# Designing a minibinder for a PHP-family phosphoesterase

Our target was a putative metal-dependent phosphoesterase of the PHP family, from Bacillota.

Target sequence: MTAERGGADLHTHTTASDGTVTPRERIRMAREAELEFVGITDHDTLAGLPAAREAAREAGVVLVPGVELSTDVDLGSRRVGVHILGYWVDEAAEPLVQLLARRRASREQRLARMLQRLAEAGIVLDEERIRAMAQGGAIGRPHVARALVEAGVVATVAEAFERYLTPGKPGYVPRAPLAPEEAIAAIRAAGGVPVLAHPGLLPSRLQGLWPAWKRMGLAGVEVYHSKHSPGQAADFLARARELDLVPTGGSDCHGPQPGQPALMGRVRVPREWVERLAARAADPEHTL

Starting binder sequence: MTADERFAALKAAGDAGDEAELERLARQLRERGDESLVYRLFRRAVESDPSKLPHQAAFDSVEEYPGYDDGYLYNYLVYQLIQAFR

Modelled complex:
């Protein structure tokens, strides 16, 4: 029996955001896993795509170029983080480029405000050390939490959040909002295909928003994912059919990590789903 | 449900290998959005069973968070909390 061959893993990360391997290495891993298609979908950046594209041509793997945009749904009492994947975007489209630049700037401003608030509470942290922890990626509360541990202010990351970094605590600064609807619109304006990422990690009541997101241009939903159970995948597949959303899937591989092999190839979806997704792009001729 | 009741339910489901109950409890936590509760349950799990420390260490590693975006962090924390009881 030969190993499983073909199919697509449409959701992976590289060192362009928070993955552990370069775009070229990710493509090589896709070839080694015998995937036909691989999606490179780094958080809030397109920076890994040029190198990934070149590597994919060399390896004979089809790149599905993408991005994973971080958004929030505001429920009044709290915000719920929702990721929107975008495939085959025009990487120079001004609305998307501007949105990504705005997101980066907001994260920088938030870090500065968090450090200022902690300093007002008598805790001075080393900003350069915090940035080094992120290794060029986006900075958030986990990095500040680790800095609090290193400074001896708290014993654990969990204590850092409980005492300093959750709403109402001295170091908390809310994120600048971006609604899923805005992300869907930016991806569509760039000619791309918006897909709801890993809905199994979201409160079920958010499924009530899927019809509205479909009307605004959402084209697919991630049915298979490393953190979805078989029961969840069955439910999402049925919902995708009801709403005429293309089912997708991917491992969400960030690894490998020390002692943890990479997830790449453990979630595969059929070629036919990639073709259906490509057909939803503004210019399908430029997708495959 | 109180925090004590949630901890007891998670432990009982994990000890029994009851995946359906773990998923039900995860859904409840995702619906609530109470970060402080999740961190308290995490800390209590590690305190009561030090073999769960690798799950806390995974949480403590910035390379293990699925994004640098803390709006997503809550969803990831619920997932990791459930893994700690498996």
């Amino acid at each position: 029996m030969t190993a499983e061959r073909g199919g697509a893993d449409l959701h992976t990360h590289t060192t362009a955001s928070d993955g552990t391997v370069t775009p070229r290495e990710r493509i090589r891993m896709a070839r080694e896993a015998e995937l036909e298609f691989v999606g490179i979908t780094d958080h809030d950046t397109l920076a890994g795509l040029p190198a990934a594209r070149e590597a994919a041509r060399e390896a004979g793997v089809v790149l599905v170029p993408g991005v994973e945009l971080s958004t929030d749904v505001d429920l009044g009492s709290r915000r719920v983080g929702v990721h929107i994947l975008g495939y085959w975007v025009d990487e120079a489209a001004e609305p998307l480029v501007q949105l990504l630049a705005r997101r980066r700037a907001s994260r920088e401003q938030r870090l500065a405000r968090m450090l200022q608030r902690l300093a007002e509470a008598g805790i001075v942290l080393d900003e350069e050390r915090i940035r080094a922890m992120a290794q060029g990626g986006a900075i958030g509360r986990p990095h500040v939490a680790r800095a609090l541990v290193e400074a001896g202010v708290v014993a654990t990351v969990a204590e850092a959040f409980e005492r300093y970094l959750t709403p109402g605590k001295p170091g908390y600064v809310p994120r600048a909002p971006l609604a899923p609807e805005e992300a869907i619109a930016a991806i569509r304006a760039a000619g791309g295909v918006p897909v709801l990422a890993h809905p199994g990690l979201l409160p079920s009541r958010l499924q009530g928003l899927w019809p509205a997101w479909k009307r605004m241009g959402l084209a697919g939903v991630e049915v298979y994912h490393s953190k979805h159970s078989p029961g969840q995948a069955a439910d999402f597949l049925a919902r995708a059919r009801e709403l005429d959303l293309v089912p997708t899937g991917g491992s969400d591989c960030h690894g490998p990590q020390p002692g943890q092999p990479a997830l790449m190839g453990r979630v595969r979806v059929p070629r036919e789903w990639v073709e259906r997704l490509a057909a939803r792009a503004a210019d399908p001729e430029h997708t495959l | 449900m109180t925090a004590d009741e949630r901890f007891a339910a998670l432990k009982a489901a994990g000890d029994a290998g009851d995946e359906a109950e773990l998923e039900r409890l995860a859904r409840q936590l995702r619906e609530r959005g109470d970060e402080s509760l999740v961190y308290r349950l995490f800390r209590r799990a590690v305190e009561s069973d030090p073999s769960k420390l690798p799950h806390q260490a995974a949480f403590d590693s910035v390379e293990e968070y699925p994004g640098y975006d803390d709006g997503y962090l809550y969803n990831y924390l619920v997932y990791q909390l459930i893994q700690a009881f498996r």

Every structure and binding effect you will meet here was computed, and none was tested by experiment.

## The binder's loop and helix 2

Let's begin with D69S and N75F, together a predicted loss for binding. The binder's loop residue Asp69 had hydrogen-bonded to target Ser70 and formed a salt bridge with target Arg175. Its Asn75, on helix 5, had bonded to the backbone of target Gly81 and touched target Leu201.

The variant could not be placed reliably on the target. Losing the charge may have hurt, as may swapping an amide for a bulky ring, and neither mutation was kept.

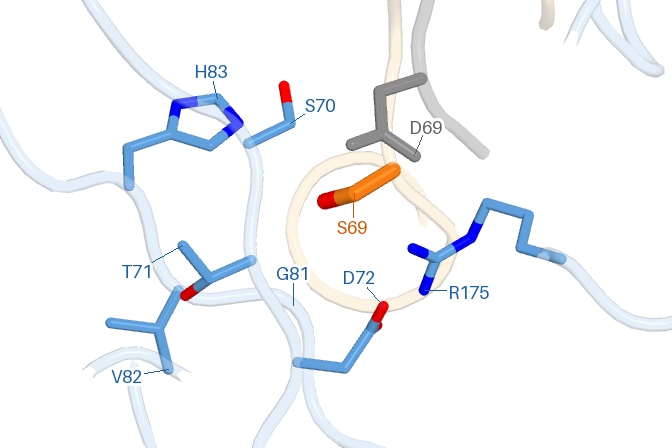
D69S laid onto the earlier pose, with the old side chain gray, the new one orange, and target residues including Ser70 and Arg175 blue. Each close-up shows one of several predicted models, with close polar atoms joined by dashes; some don't hold up in repeat predictions, and the text doesn't count them.

Next, a note on E23D with Y68N: predicted binding stayed about where it was. On the binder's helix 2, the shorter Asp23 lost the glutamate's hydrogen bond to target Ser229. In the loop, Asn68 gave up the tyrosine's packing against target Ser17, Asp18, His43, Ala138 and His143, bonding instead to the Ala138 backbone and touching target Gly140. Those contacts may have offset the losses, or the old ones mattered little. The starting design stayed.

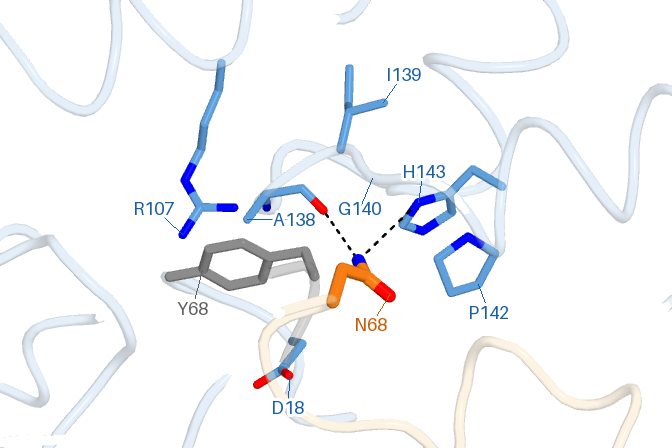
Y68N near target Asp18, Ala138, Gly140 and His143.

Predicted affinity for the R43Y and D69H variant went down sharply. The binder's Arg43, on helix 3, had paired with target Glu162, and its Asp69 with target Arg175. Neither replacement offered the matching charge, and no dependable pose emerged. Both variants that removed Asp69 had now fared worse, which suggested that the acid mattered, although each carried another mutation that could share the blame.

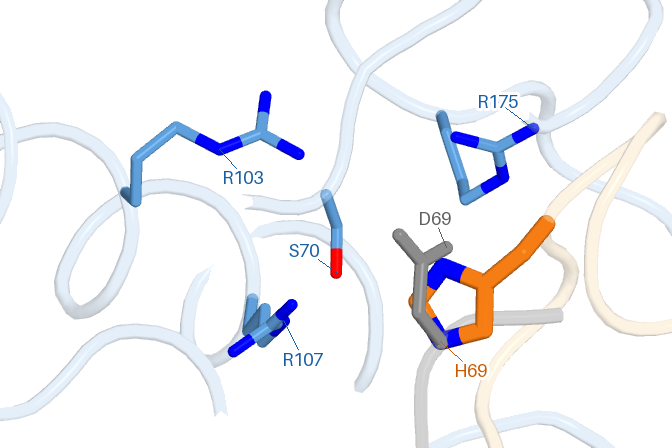
D69H laid onto the earlier pose, near target Ser70, Arg107 and Arg175.

R27D, on helix 2, was a large predicted gain for binding. The binder's Arg27 had only grazed target Ser204, whereas Asp27 sat against it and hydrogen-bonded to both its side chain and its backbone. A short carboxylate suits such hydroxyl and amide donors, and reversing the charge may also have helped beside target Arg205. With a single mutation we could assign the credit, and this became the best design so far.

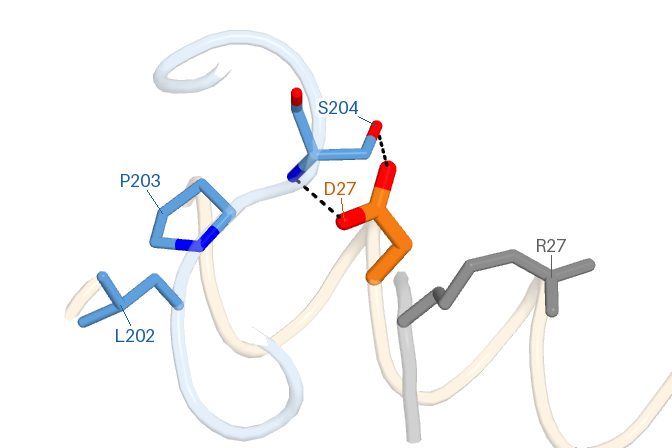
R27D beside target Leu202, Pro203 and Ser204.

## Helices 4 and 5 and the loop between them

Now for E63L with Y72M, added to that design: predicted binding went up. On helix 4, the binder's Glu63 had scarcely reached target Val157, while Leu63 settled against target Val157, Ala158 and Phe161, a nonpolar patch better suited to leucine than to an acid.

On helix 5, Met72 kept the tyrosine's packing with target His83, His198 and Leu201 and added target Gly81 and Leu202. Either mutation could have driven the gain, and both were carried forward.

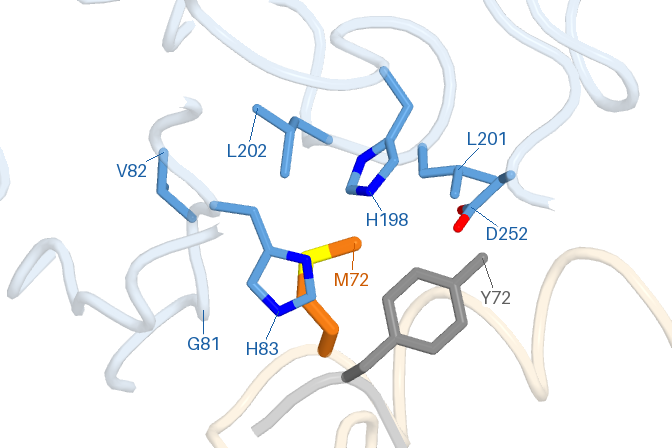
Y72M among target Gly81, His83, His198, Leu201 and Leu202.

Predicted affinity for the Y68H variant stayed about the same. The loop's contacts had shifted by now, and in the best design so far Tyr68 rested only on target His254. The smaller histidine just brushed that residue and target Asp18, so the tyrosine's packing apparently contributed little. The mutation was not kept.

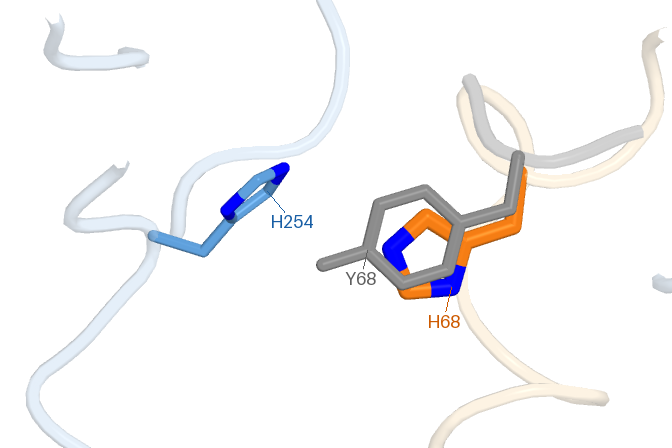
Y68H next to target His254.

## The charged stretch of helix 2

R32E with E35D was roughly binding-neutral in the predictions. The binder's position 32 hardly met target Arg78 with either charge. On helix 3, Asp35 still touched target Thr166 but lost the glutamate's salt bridge to target Arg141. Meanwhile, the binder's Tyr68 regained packing with target Ser17, Asp18 and His43. The bridge may have been dispensable or compensated for, and the best design so far stood.

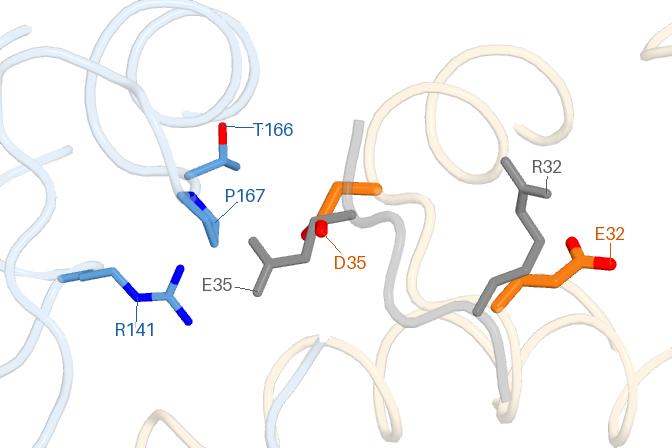
E35D and R32E, shown with target Arg141, Thr166 and Pro167.

A word on E31I with R32M: computed binding essentially stayed put. The binder's Ile31 could not keep the glutamate's salt bridge to target Arg205, but it lay against that residue and target Pro203, and its backbone bonded to target Ser77. Met32 remained at the binder's fringe. Packing perhaps stood in for charge pairing, and neither mutation was adopted.

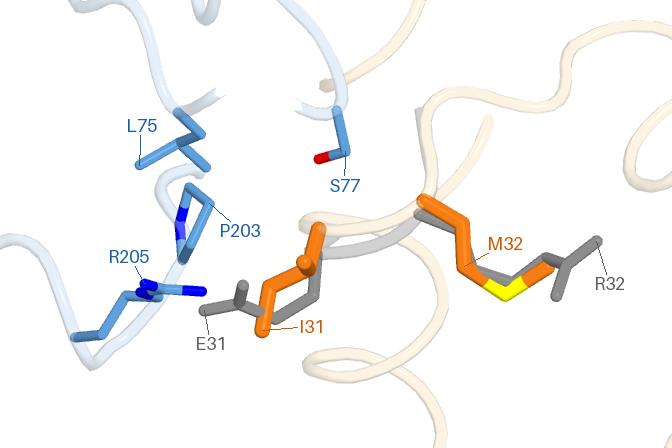
E31I and R32M near target Ser77, Pro203 and Arg205.

Predicted affinity for the R30M and E31Q variant also changed little. The binder's Met30 preserved the backbone bond to target Arg78 and the packing with target Leu202 and Pro203, adding Leu201. Its Gln31 made the same contacts that isoleucine had. We could infer that Arg30 served mainly through its backbone and nonpolar stem, both of which methionine could supply. This pair was also set aside.

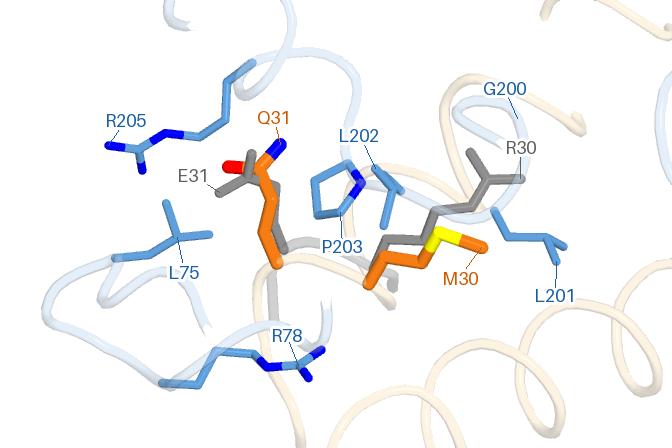
R30M and E31Q with target Arg78, Leu202, Pro203 and Arg205.

E31D with Y65W was predicted to be about neutral for binding. The binder's Asp31 held on to the salt bridge with target Arg205 despite its shorter reach. In the loop, Trp65 covered target Asp18, His254 and Gln257 as the tyrosine had, but its hydrogen bonding moved from Gln257 to Asp18. The larger ring seemed only to trade one interaction for another, and the best design so far was unchanged.

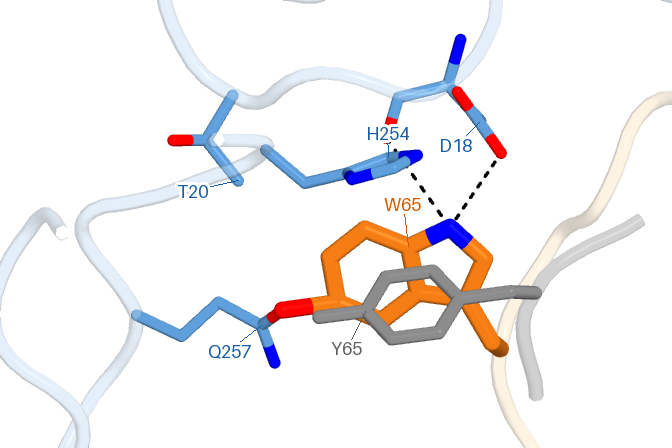
Y65W beside target Asp18, His254 and Gln257.

## The loop and helices 3 to 5

On L63M with N75A, modeled binding held about level. The binder's Met63 touched only target Ala158 of the patch that leucine had covered, while Ala75 still reached target Leu201. The contacts did not explain why thinner packing cost so little. The amide at binder position 75 appeared unnecessary here, but neither mutation went forward.

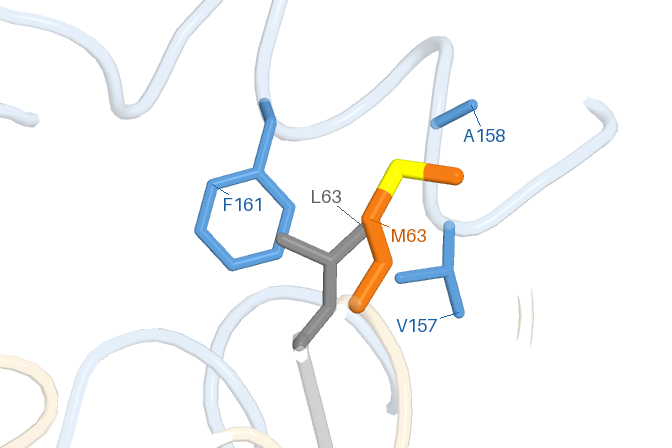
L63M near target Val157, Ala158 and Phe161.

Predicted affinity for the Y39I and Y65T variant went up. On helix 3, the binder's Tyr39 had lain against target Phe161, Glu162 and Thr166, and Ile39 retained only Glu162. In the loop, Thr65 stayed against target Asp18, left His254 and Gln257, and hydrogen-bonded to target Gln260.

Why might smaller side chains have helped? The binder's Ser61 gained packing with target Gly259 and Gln260, so shedding bulk perhaps let this region fit more closely. Neither mutation was tested alone, and both entered the best design so far.

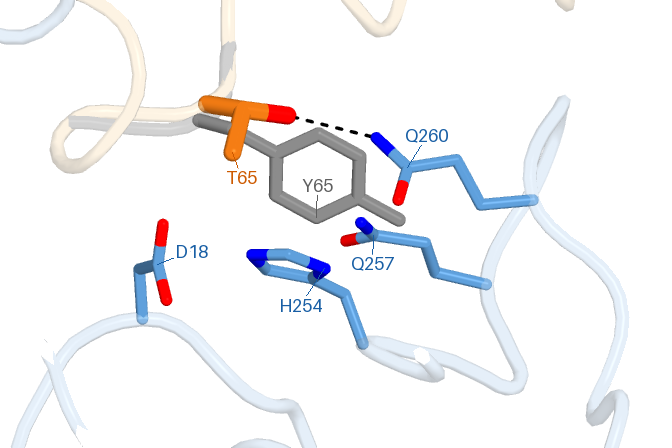
Y65T with target Asp18, His254, Gln257 and Gln260.

M72S was, by prediction, about binding-neutral. The binder's Ser72 touched and hydrogen-bonded to target His83, giving up the methionine's packing with target Gly81, His198, Leu201 and Leu202. A polar contact may have compensated, or that packing was never worth much, which was a reason for caution in crediting it with the earlier gain. Methionine stayed.

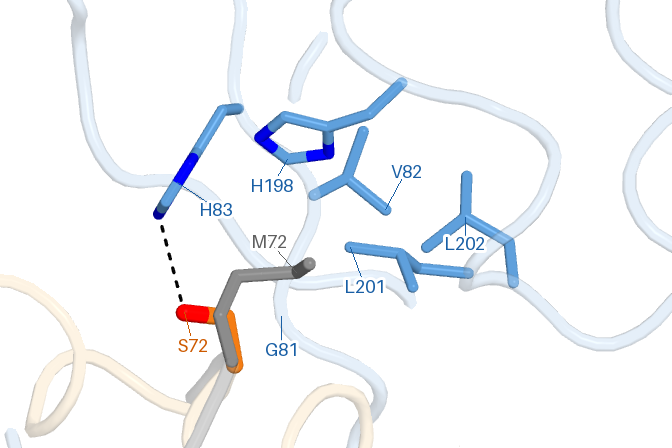
M72S among target His83, His198, Leu201 and Leu202.

As for G71Q, expected binding stayed much the same. The binder's loop residue Gly71 had bonded backbone to backbone with target Gly81, whereas Gln71 leaned on target Arg79 and Val80. Next door, the binder's Asp70 left target Ser70 and His83 for a salt bridge with target Arg110. The loop seemed able to exchange partners at little cost, and glycine was retained.

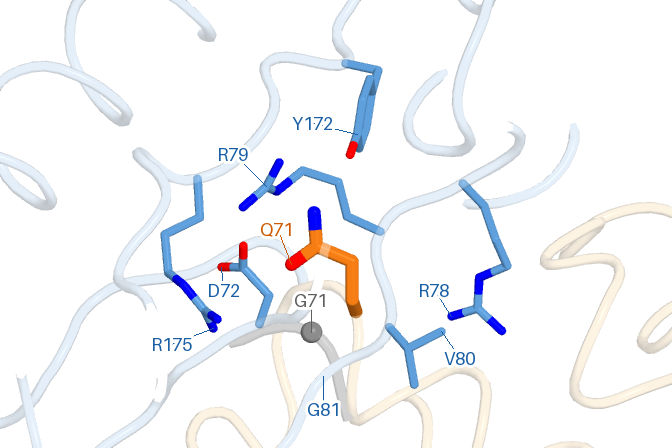
G71Q near target Arg79, Val80 and Gly81.

## The interface as a whole

The best design overall carried R27D, Y39I, E63L, Y65T and Y72M. It was predicted to bind far better than the start, with a confidently modeled interface.

Its sequence: MTADERFAALKAAGDAGDEAELERLADQLRERGDESLVIRLFRRAVESDPSKLPHQAAFDSVLETPGYDDGMLYNYLVYQLIQAFR

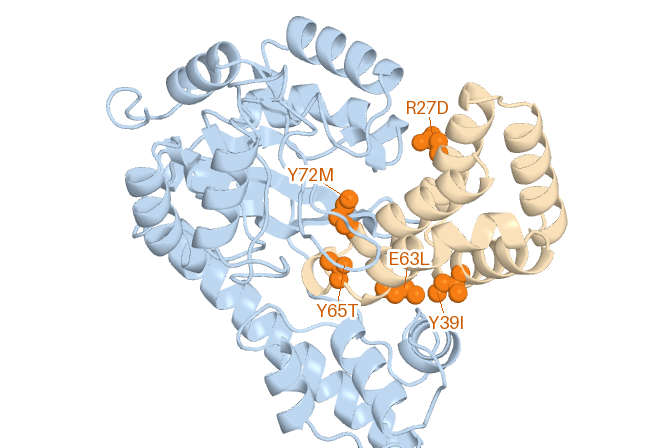
The whole final complex, with the target pale blue, the binder pale orange, and side chains that differ from the start as orange spheres.

So what did this target want from a binder? The predictions most clearly favored aspartate at binder position 27, hydrogen-bonding to target Ser204. They also favored leucine at 63, against the nonpolar patch around target Val157, together with methionine at 72, although serine did about as well at 72. Isoleucine at 39 and threonine at 65 were jointly preferred to tyrosines.

The best model also retained the binder's Arg43, paired with target Glu162, and its acidic loop, where Asp69 now paired with target Arg110 and Arg141 and Asp70 bonded to target Ser70 and His83. Binder positions 30 to 32, 68 and 71 tolerated the substitutions tried. The predictions argued against removing the acid at 69 while placing an aromatic ring at 43 or 75, without separating those effects. They favored keeping the charges at 43 and 69, and matching compact polar or aliphatic side chains to the target surface nearby.